Researcher: The target is a bacterial toxin, or possibly one domain of it. The site spans helices, strands and loops, and the binder is a nanobody.

Target: MVKWDDFTPYDFEYDFEKDKLAEHGVSFNESVECFFSNYQIRRNKSYNDRYQLIGQSYSGRKLKIIFQLKPNNVVRIITGWQI

Starting nanobody: EVQLVESGGGLVQAGGSLRLFCAASGFPVNTYFMAWLRQAPGKRREWVAYITPDGTIKYADSVRDRFTISRDNAKNTVSLQMNSLKPEDTAIYFCAAITSSFNDSGEIYYRKIHWGQGTQVTVSS

Predicted starting complex, target first:
């Protein structure tokens, strides 16, 4: 079980070759910014090791980000879109 | 109302020291998860150090043994002593107060972050 009280991510991974964020007009930087906003996290029902974050970019875009949590507070960003 | 005001930033030569202060109002600093984060030009905001209500302290690896976070409950402040400063420590430094909770079902984790306005630290070589 993830201890969300200790969740302080500052290392982010992303597949820039597939670049699934770009399919939805979201930059990697915007996705990372969401982790420093007021956010909500829930487990992804379809994938046991994935989570959904709803947060906000610094410019105010409300985004949903799909991510995996790796050891040592590393976040792997999978995809995301504006909501 | 929660308010945070940072001070103590400035220009310093590499190898020098600075002490940052975060004055909090609207809540006792020992009741929130208190943190320092930083953002360098063109870089993502990153975590630096935190202190929990029960006094647990953690540091990012890049600042371990050089920076010290402390809390003064009587003055309602959190401070960051920064020693052996390097040019890569140049950034705007933010104080943050963090709360978290779960919804009634426990399915959704909420995190709220209250930010100060930041204080500039510039380390010249």

Modeller: None of these binders has been made or assayed, so all structures and binding effects are predictions. Numbering runs sequentially along each chain, without an antibody scheme. Each mutant is compared with the parent sequence, the best design so far.

Researcher: What does F33L do in CDR1?

Modeller: It is predicted to leave binding about the same. F33 rests against target T8, whereas leucine only grazes target D5, suggesting the ring contributes little. F33 stays.

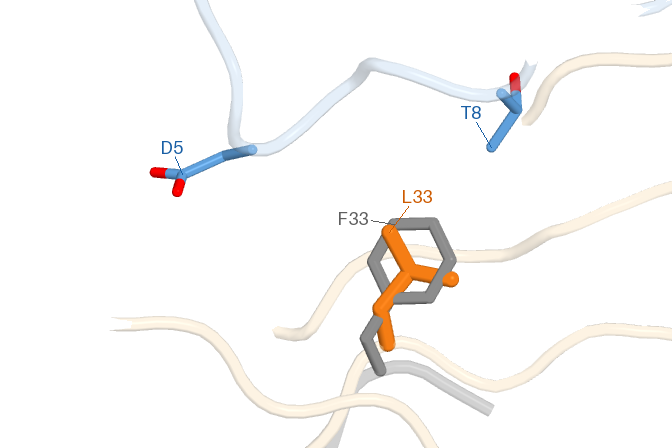
F33L near target D5 and T8, with the old side chain gray, the new one orange and target residues blue. Dashes in these pictures mark polar contacts in a single prediction; the text goes by what most predictions agree on, which may be fewer bonds.

Researcher: And F102Y, in CDR3?

Modeller: This swap is predicted to boost binding. Both rings lie against target W4, so the contacts don't explain the added hydroxyl's benefit. Y102 enters the parent sequence.

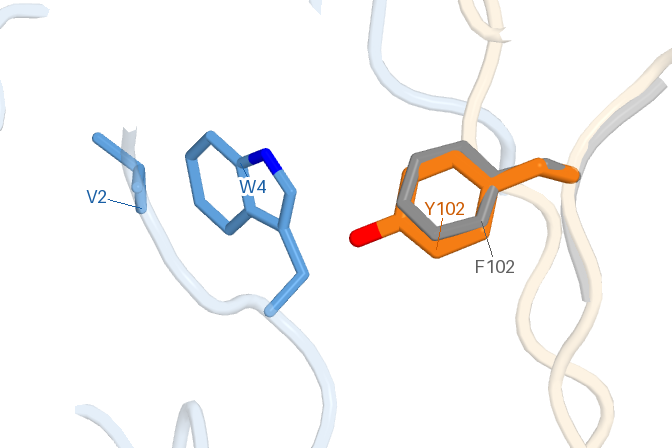
F102Y beside target V2 and W4.

Researcher: What about R111N, also in CDR3?

Modeller: It is predicted to diminish binding sharply. Asparagine keeps the hydrogen bonds and packing with target Y39 but loses arginine's hydrogen bond to the target F7 backbone, probably for lack of reach. R111 stays.

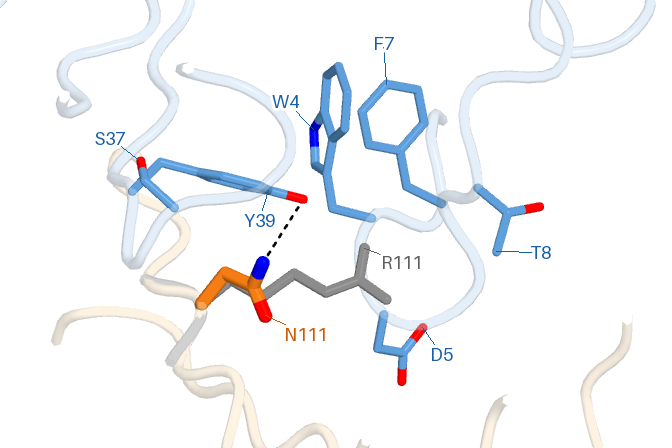
R111N with target W4, F7 and Y39.

Researcher: How does R111I fare?

Modeller: Diminished binding is predicted, so arginine remains. The nanobody adopts a different pose, with isoleucine against target F12, F28 and V32 and its backbone bonded to F12. A branched hydrocarbon may suit the original, partly polar setting poorly.

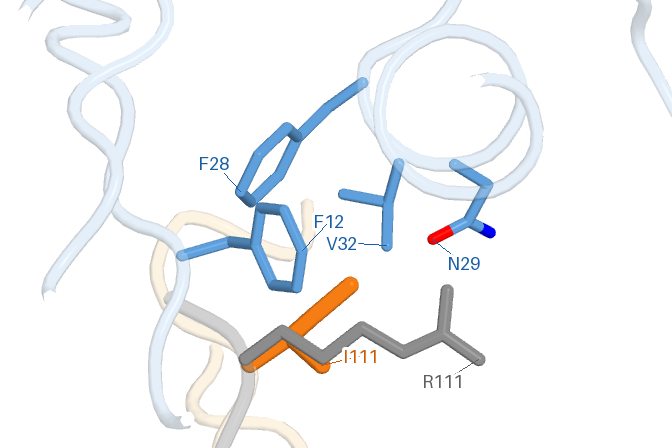
R111I near target F12, F28 and V32, with the old binder laid onto the new pose.

Researcher: What happens with Y50F, in CDR2?

Modeller: Predicted binding hardly moves. Either ring sits against target T8, so the hydroxyl seems dispensable. The parent sequence keeps Y50.

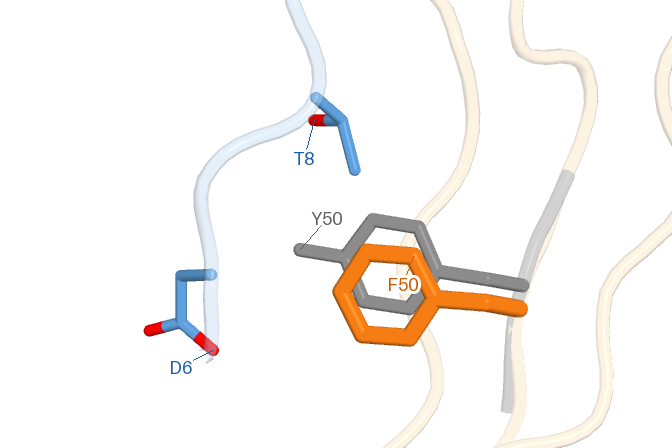
Y50F beside target D6 and T8.

Researcher: And R111L?

Modeller: This mutant is predicted to diminish binding greatly and is set aside. Leucine cannot form arginine's side-chain hydrogen bonds to target F7 and Y39, but the mutant's placement is too uncertain to describe new contacts.

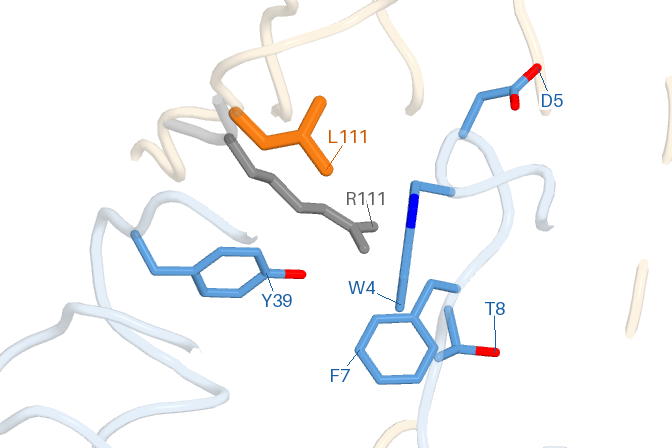
R111L laid onto the earlier design's pose, near target F7 and Y39.

Researcher: What does F33R do?

Modeller: A boost in binding is predicted. In the parent sequence, F33 only brushes target D5, D6 and T8. Arginine hydrogen-bonds to the D5 backbone and forms a salt bridge with D6, so a long, positive side chain appears to suit this acidic patch. Binder Y109 also gains contact with target D5. R33 is carried forward with Y102.

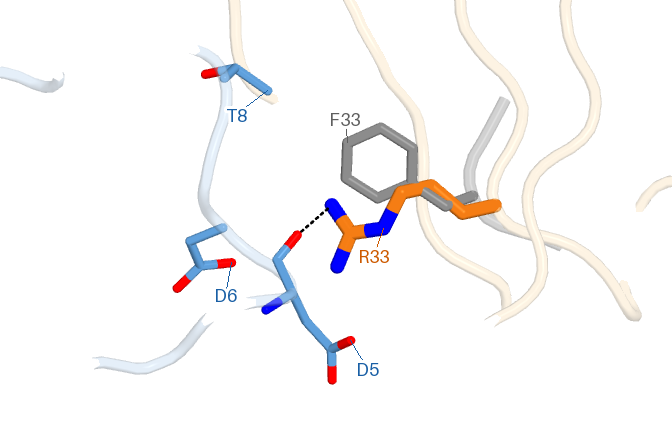
F33R with target D5, D6 and T8.

Researcher: What if Y102F now restores the starting residue?

Modeller: That is predicted to diminish binding. Y102 now hydrogen-bonds to the backbone of target W4, and phenylalanine retains only the packing. Binder Y109 and R111 also lose contacts with target D5. The hydroxyl plausibly helps seat the loop, and Y102 stays.

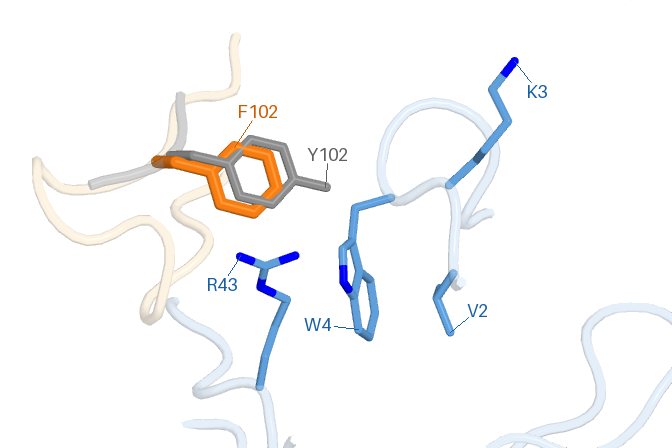
Y102F among target V2, K3, W4 and R43.

Researcher: How about Y110M, in CDR3?

Modeller: Binding is predicted to diminish. Methionine lies against target Q40 as tyrosine does, and binder W47 gains contact with target Y10, but binder Y102 loses its hydrogen bond to target W4. A flexible chain may support the loop less well. Y110 is retained.

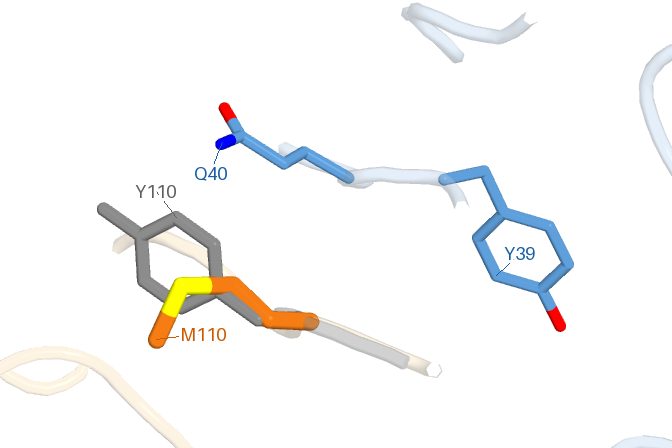
Y110M beside target Y39 and Q40.

Researcher: And Y110L?

Modeller: It too is predicted to diminish binding and is dropped. Leucine still meets target Q40, but binder R111 loses a hydrogen bond to target Y39. Merely touching Q40 seems insufficient, and tyrosine's flat shape may matter.

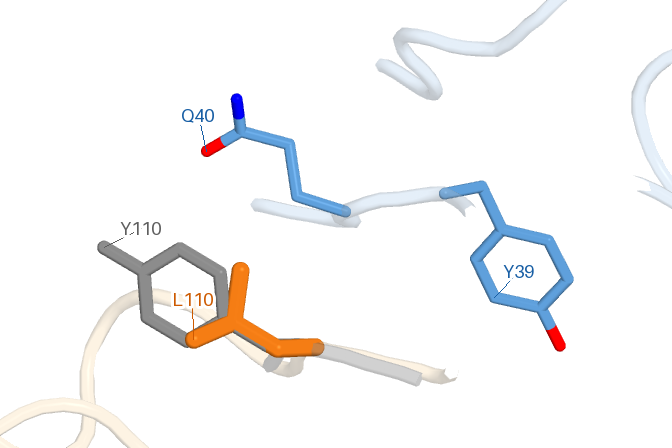
Y110L beside target Y39 and Q40.

Researcher: What comes of R111H?

Modeller: Binding is predicted to stay roughly level. Histidine keeps the backbone pairing and packing with target Y39 but gives up arginine's side-chain hydrogen bonds to target W4, D5, F7 and Y39. Binder R44 and S100 lose contacts too. Gains may compensate: binder R33 bonds to target T8, while binder Y109 and I113 meet target I41 and S37, respectively. R111 stays, though its hydrogen bonds are apparently not indispensable.

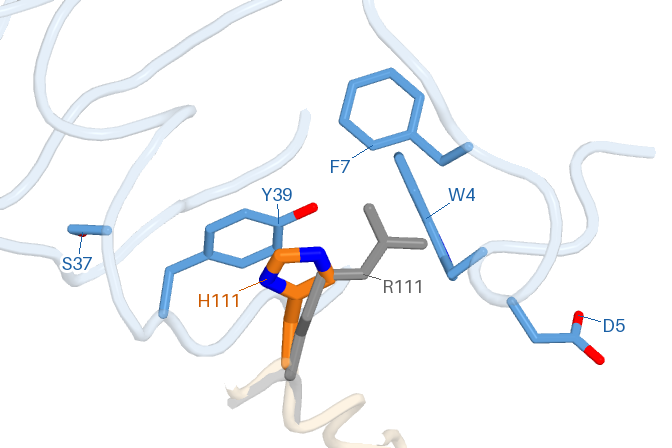
R111H with target W4, D5, F7 and Y39.

Researcher: What about Y109F, in CDR3?

Modeller: The swap is predicted to boost binding. Removing the hydroxyl costs a hydrogen bond to the target W4 backbone, yet the ring still nestles against target W4, D5 and Y39, and the backbone still pairs with target I41. Binder R33 gains a hydrogen bond to target T8. Perhaps burying the hydroxyl costs more than its bond returns. F109 joins the parent sequence.

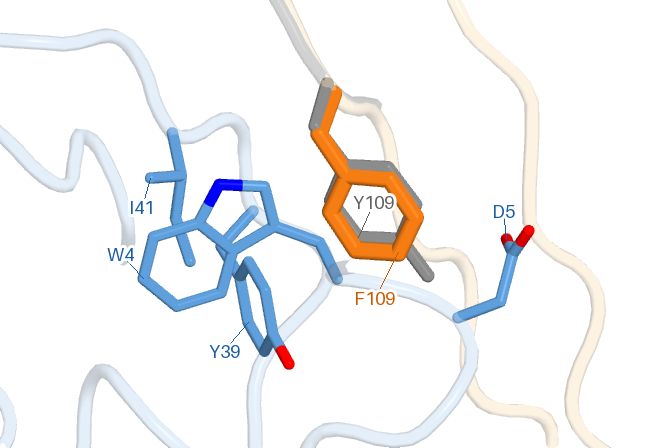
Y109F among target W4, D5, Y39 and I41.

Researcher: And R111Y?

Modeller: Severely diminished binding is predicted. The pose shifts, taking this position from target Y39 to target F12 and V32, and binder R33, Y102 and F109 each lose a contact. Tyrosine may be too bulky where histidine's smaller ring is tolerated. Arginine is kept.

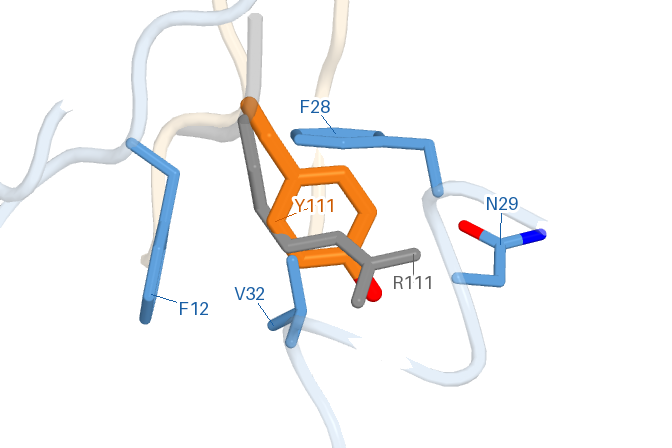
R111Y near target F12 and V32, with the old binder laid onto the new pose.

Researcher: How does E107F, in CDR3, compare?

Modeller: It is predicted to diminish binding, so E107 remains. Both residues only skim target I41, R42 and R43, and binder R33 loses its bond to target T8. Direct contacts explain little, though glutamate may benefit from the nearby positive charges while phenylalanine finds little to cover it.

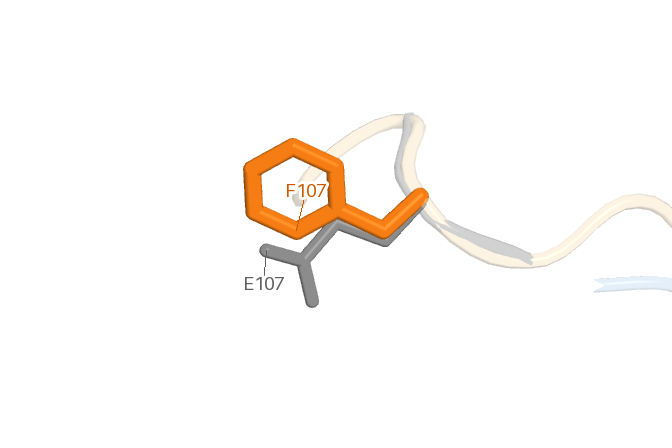
E107F, with no target residue close enough to be drawn.

Researcher: What does I113F do, late in CDR3?

Modeller: Little change in binding is predicted. Both residues contact target F36 and bond through their backbone to target N38. The ring also reaches target S37 and Y39, while binder R33 loses its bond to target T8. The extra packing brings no clear advantage, and I113 stays.

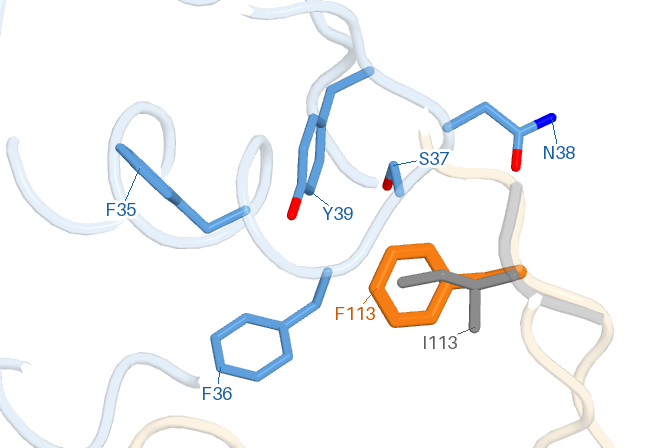
I113F with target F36, S37, N38 and Y39.

Researcher: And F109W?

Modeller: Tryptophan is predicted to diminish binding. It adds packing with target F7 and I41 and a hydrogen bond to target D5, but binder Y102 and R111 both lose their bonds to the target W4 backbone. The larger ring may crowd its neighbours. F109 is retained.

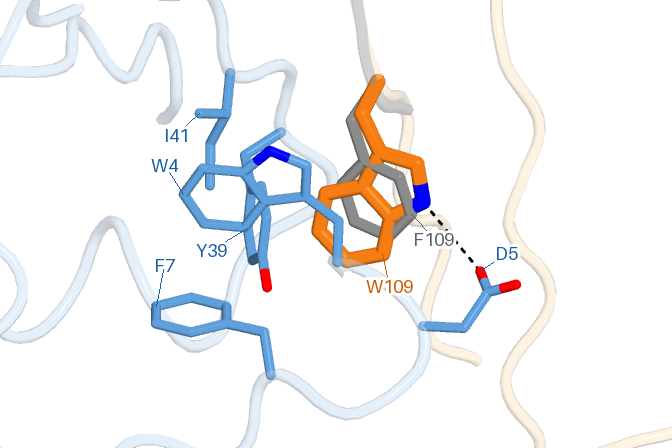
F109W among target W4, D5, F7, Y39 and I41.

Researcher: What happens with R111S?

Modeller: Predicted binding diminishes steeply, and R111 stays. Serine preserves the backbone pairing and packing with target Y39 but loses all of arginine's side-chain hydrogen bonds, and binder R33 and W115 also lose bonds. New contacts from binder W47, Y50 and A60 don't make up the difference. Serine probably fills too little of the space.

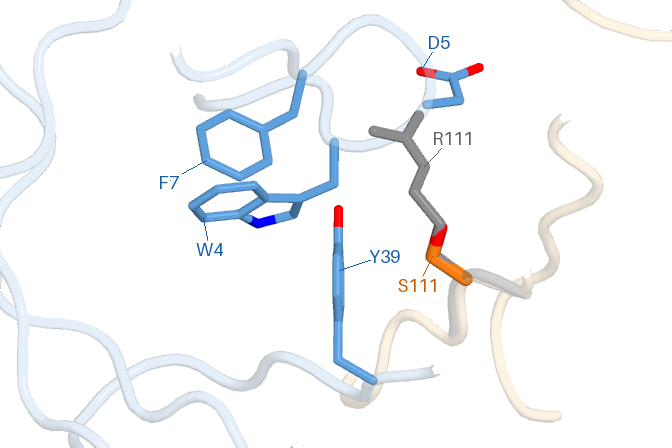
R111S with target W4, D5, F7 and Y39.

Researcher: How about Y110W?

Modeller: This swap is predicted to diminish binding and is not kept. Tyrosine rests on target Q40, whereas tryptophan makes only glancing contact with target Y39 and Q40, suggesting that the bigger ring sits poorly.

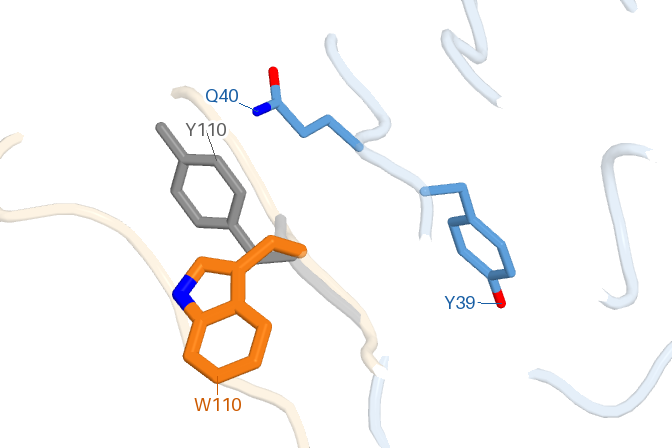
Y110W beside target Y39 and Q40.

Researcher: Which design ranks highest overall?

Modeller: F33R+F102Y+Y109F, which is predicted to boost binding greatly over the start and has a confidently modelled interface.

Its sequence: EVQLVESGGGLVQAGGSLRLFCAASGFPVNTYRMAWLRQAPGKRREWVAYITPDGTIKYADSVRDRFTISRDNAKNTVSLQMNSLKPEDTAIYFCAAITSSYNDSGEIFYRKIHWGQGTQVTVSS

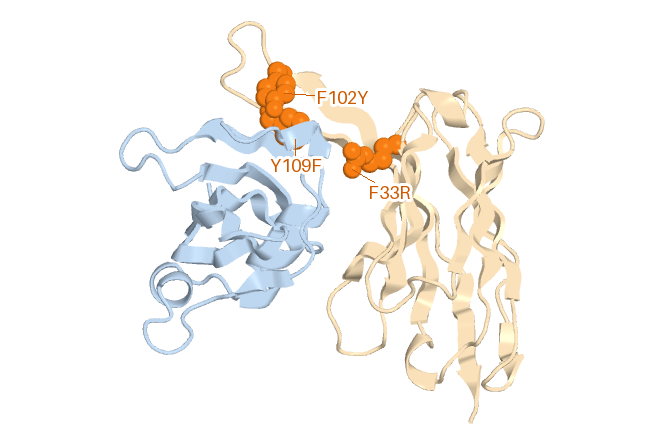
The final complex, with the target pale blue, the binder pale orange and side chains that differ from the start as orange spheres.

Researcher: So what does this target want from a binder?

Modeller: The predictions favor a CDR3 whose backbone pairs with the target strand, binder 109 with target I41 and binder 111 with target Y39, while binder L37, R45, I113 and W115 surround target F36.

On the binder, they favor tyrosine at 102, to pack and hydrogen-bond with target W4, and phenylalanine at 109, a nonpolar ring against target W4 and Y39. Position 110 does best with tyrosine against target Q40, and 33 with arginine facing the acidic stretch around target D5. At 111, arginine's long, hydrogen-bonding side chain fits, and only histidine matches it among the replacements tried. Positions 50 and 113 tolerate phenylalanine without benefit.

The predictions argue against short polar, aliphatic or tyrosine side chains at 111, tryptophan at 109 or 110, methionine or leucine at 110, and phenylalanine in place of E107 or Y102. An added contact is best judged alongside what the neighbouring residues lose.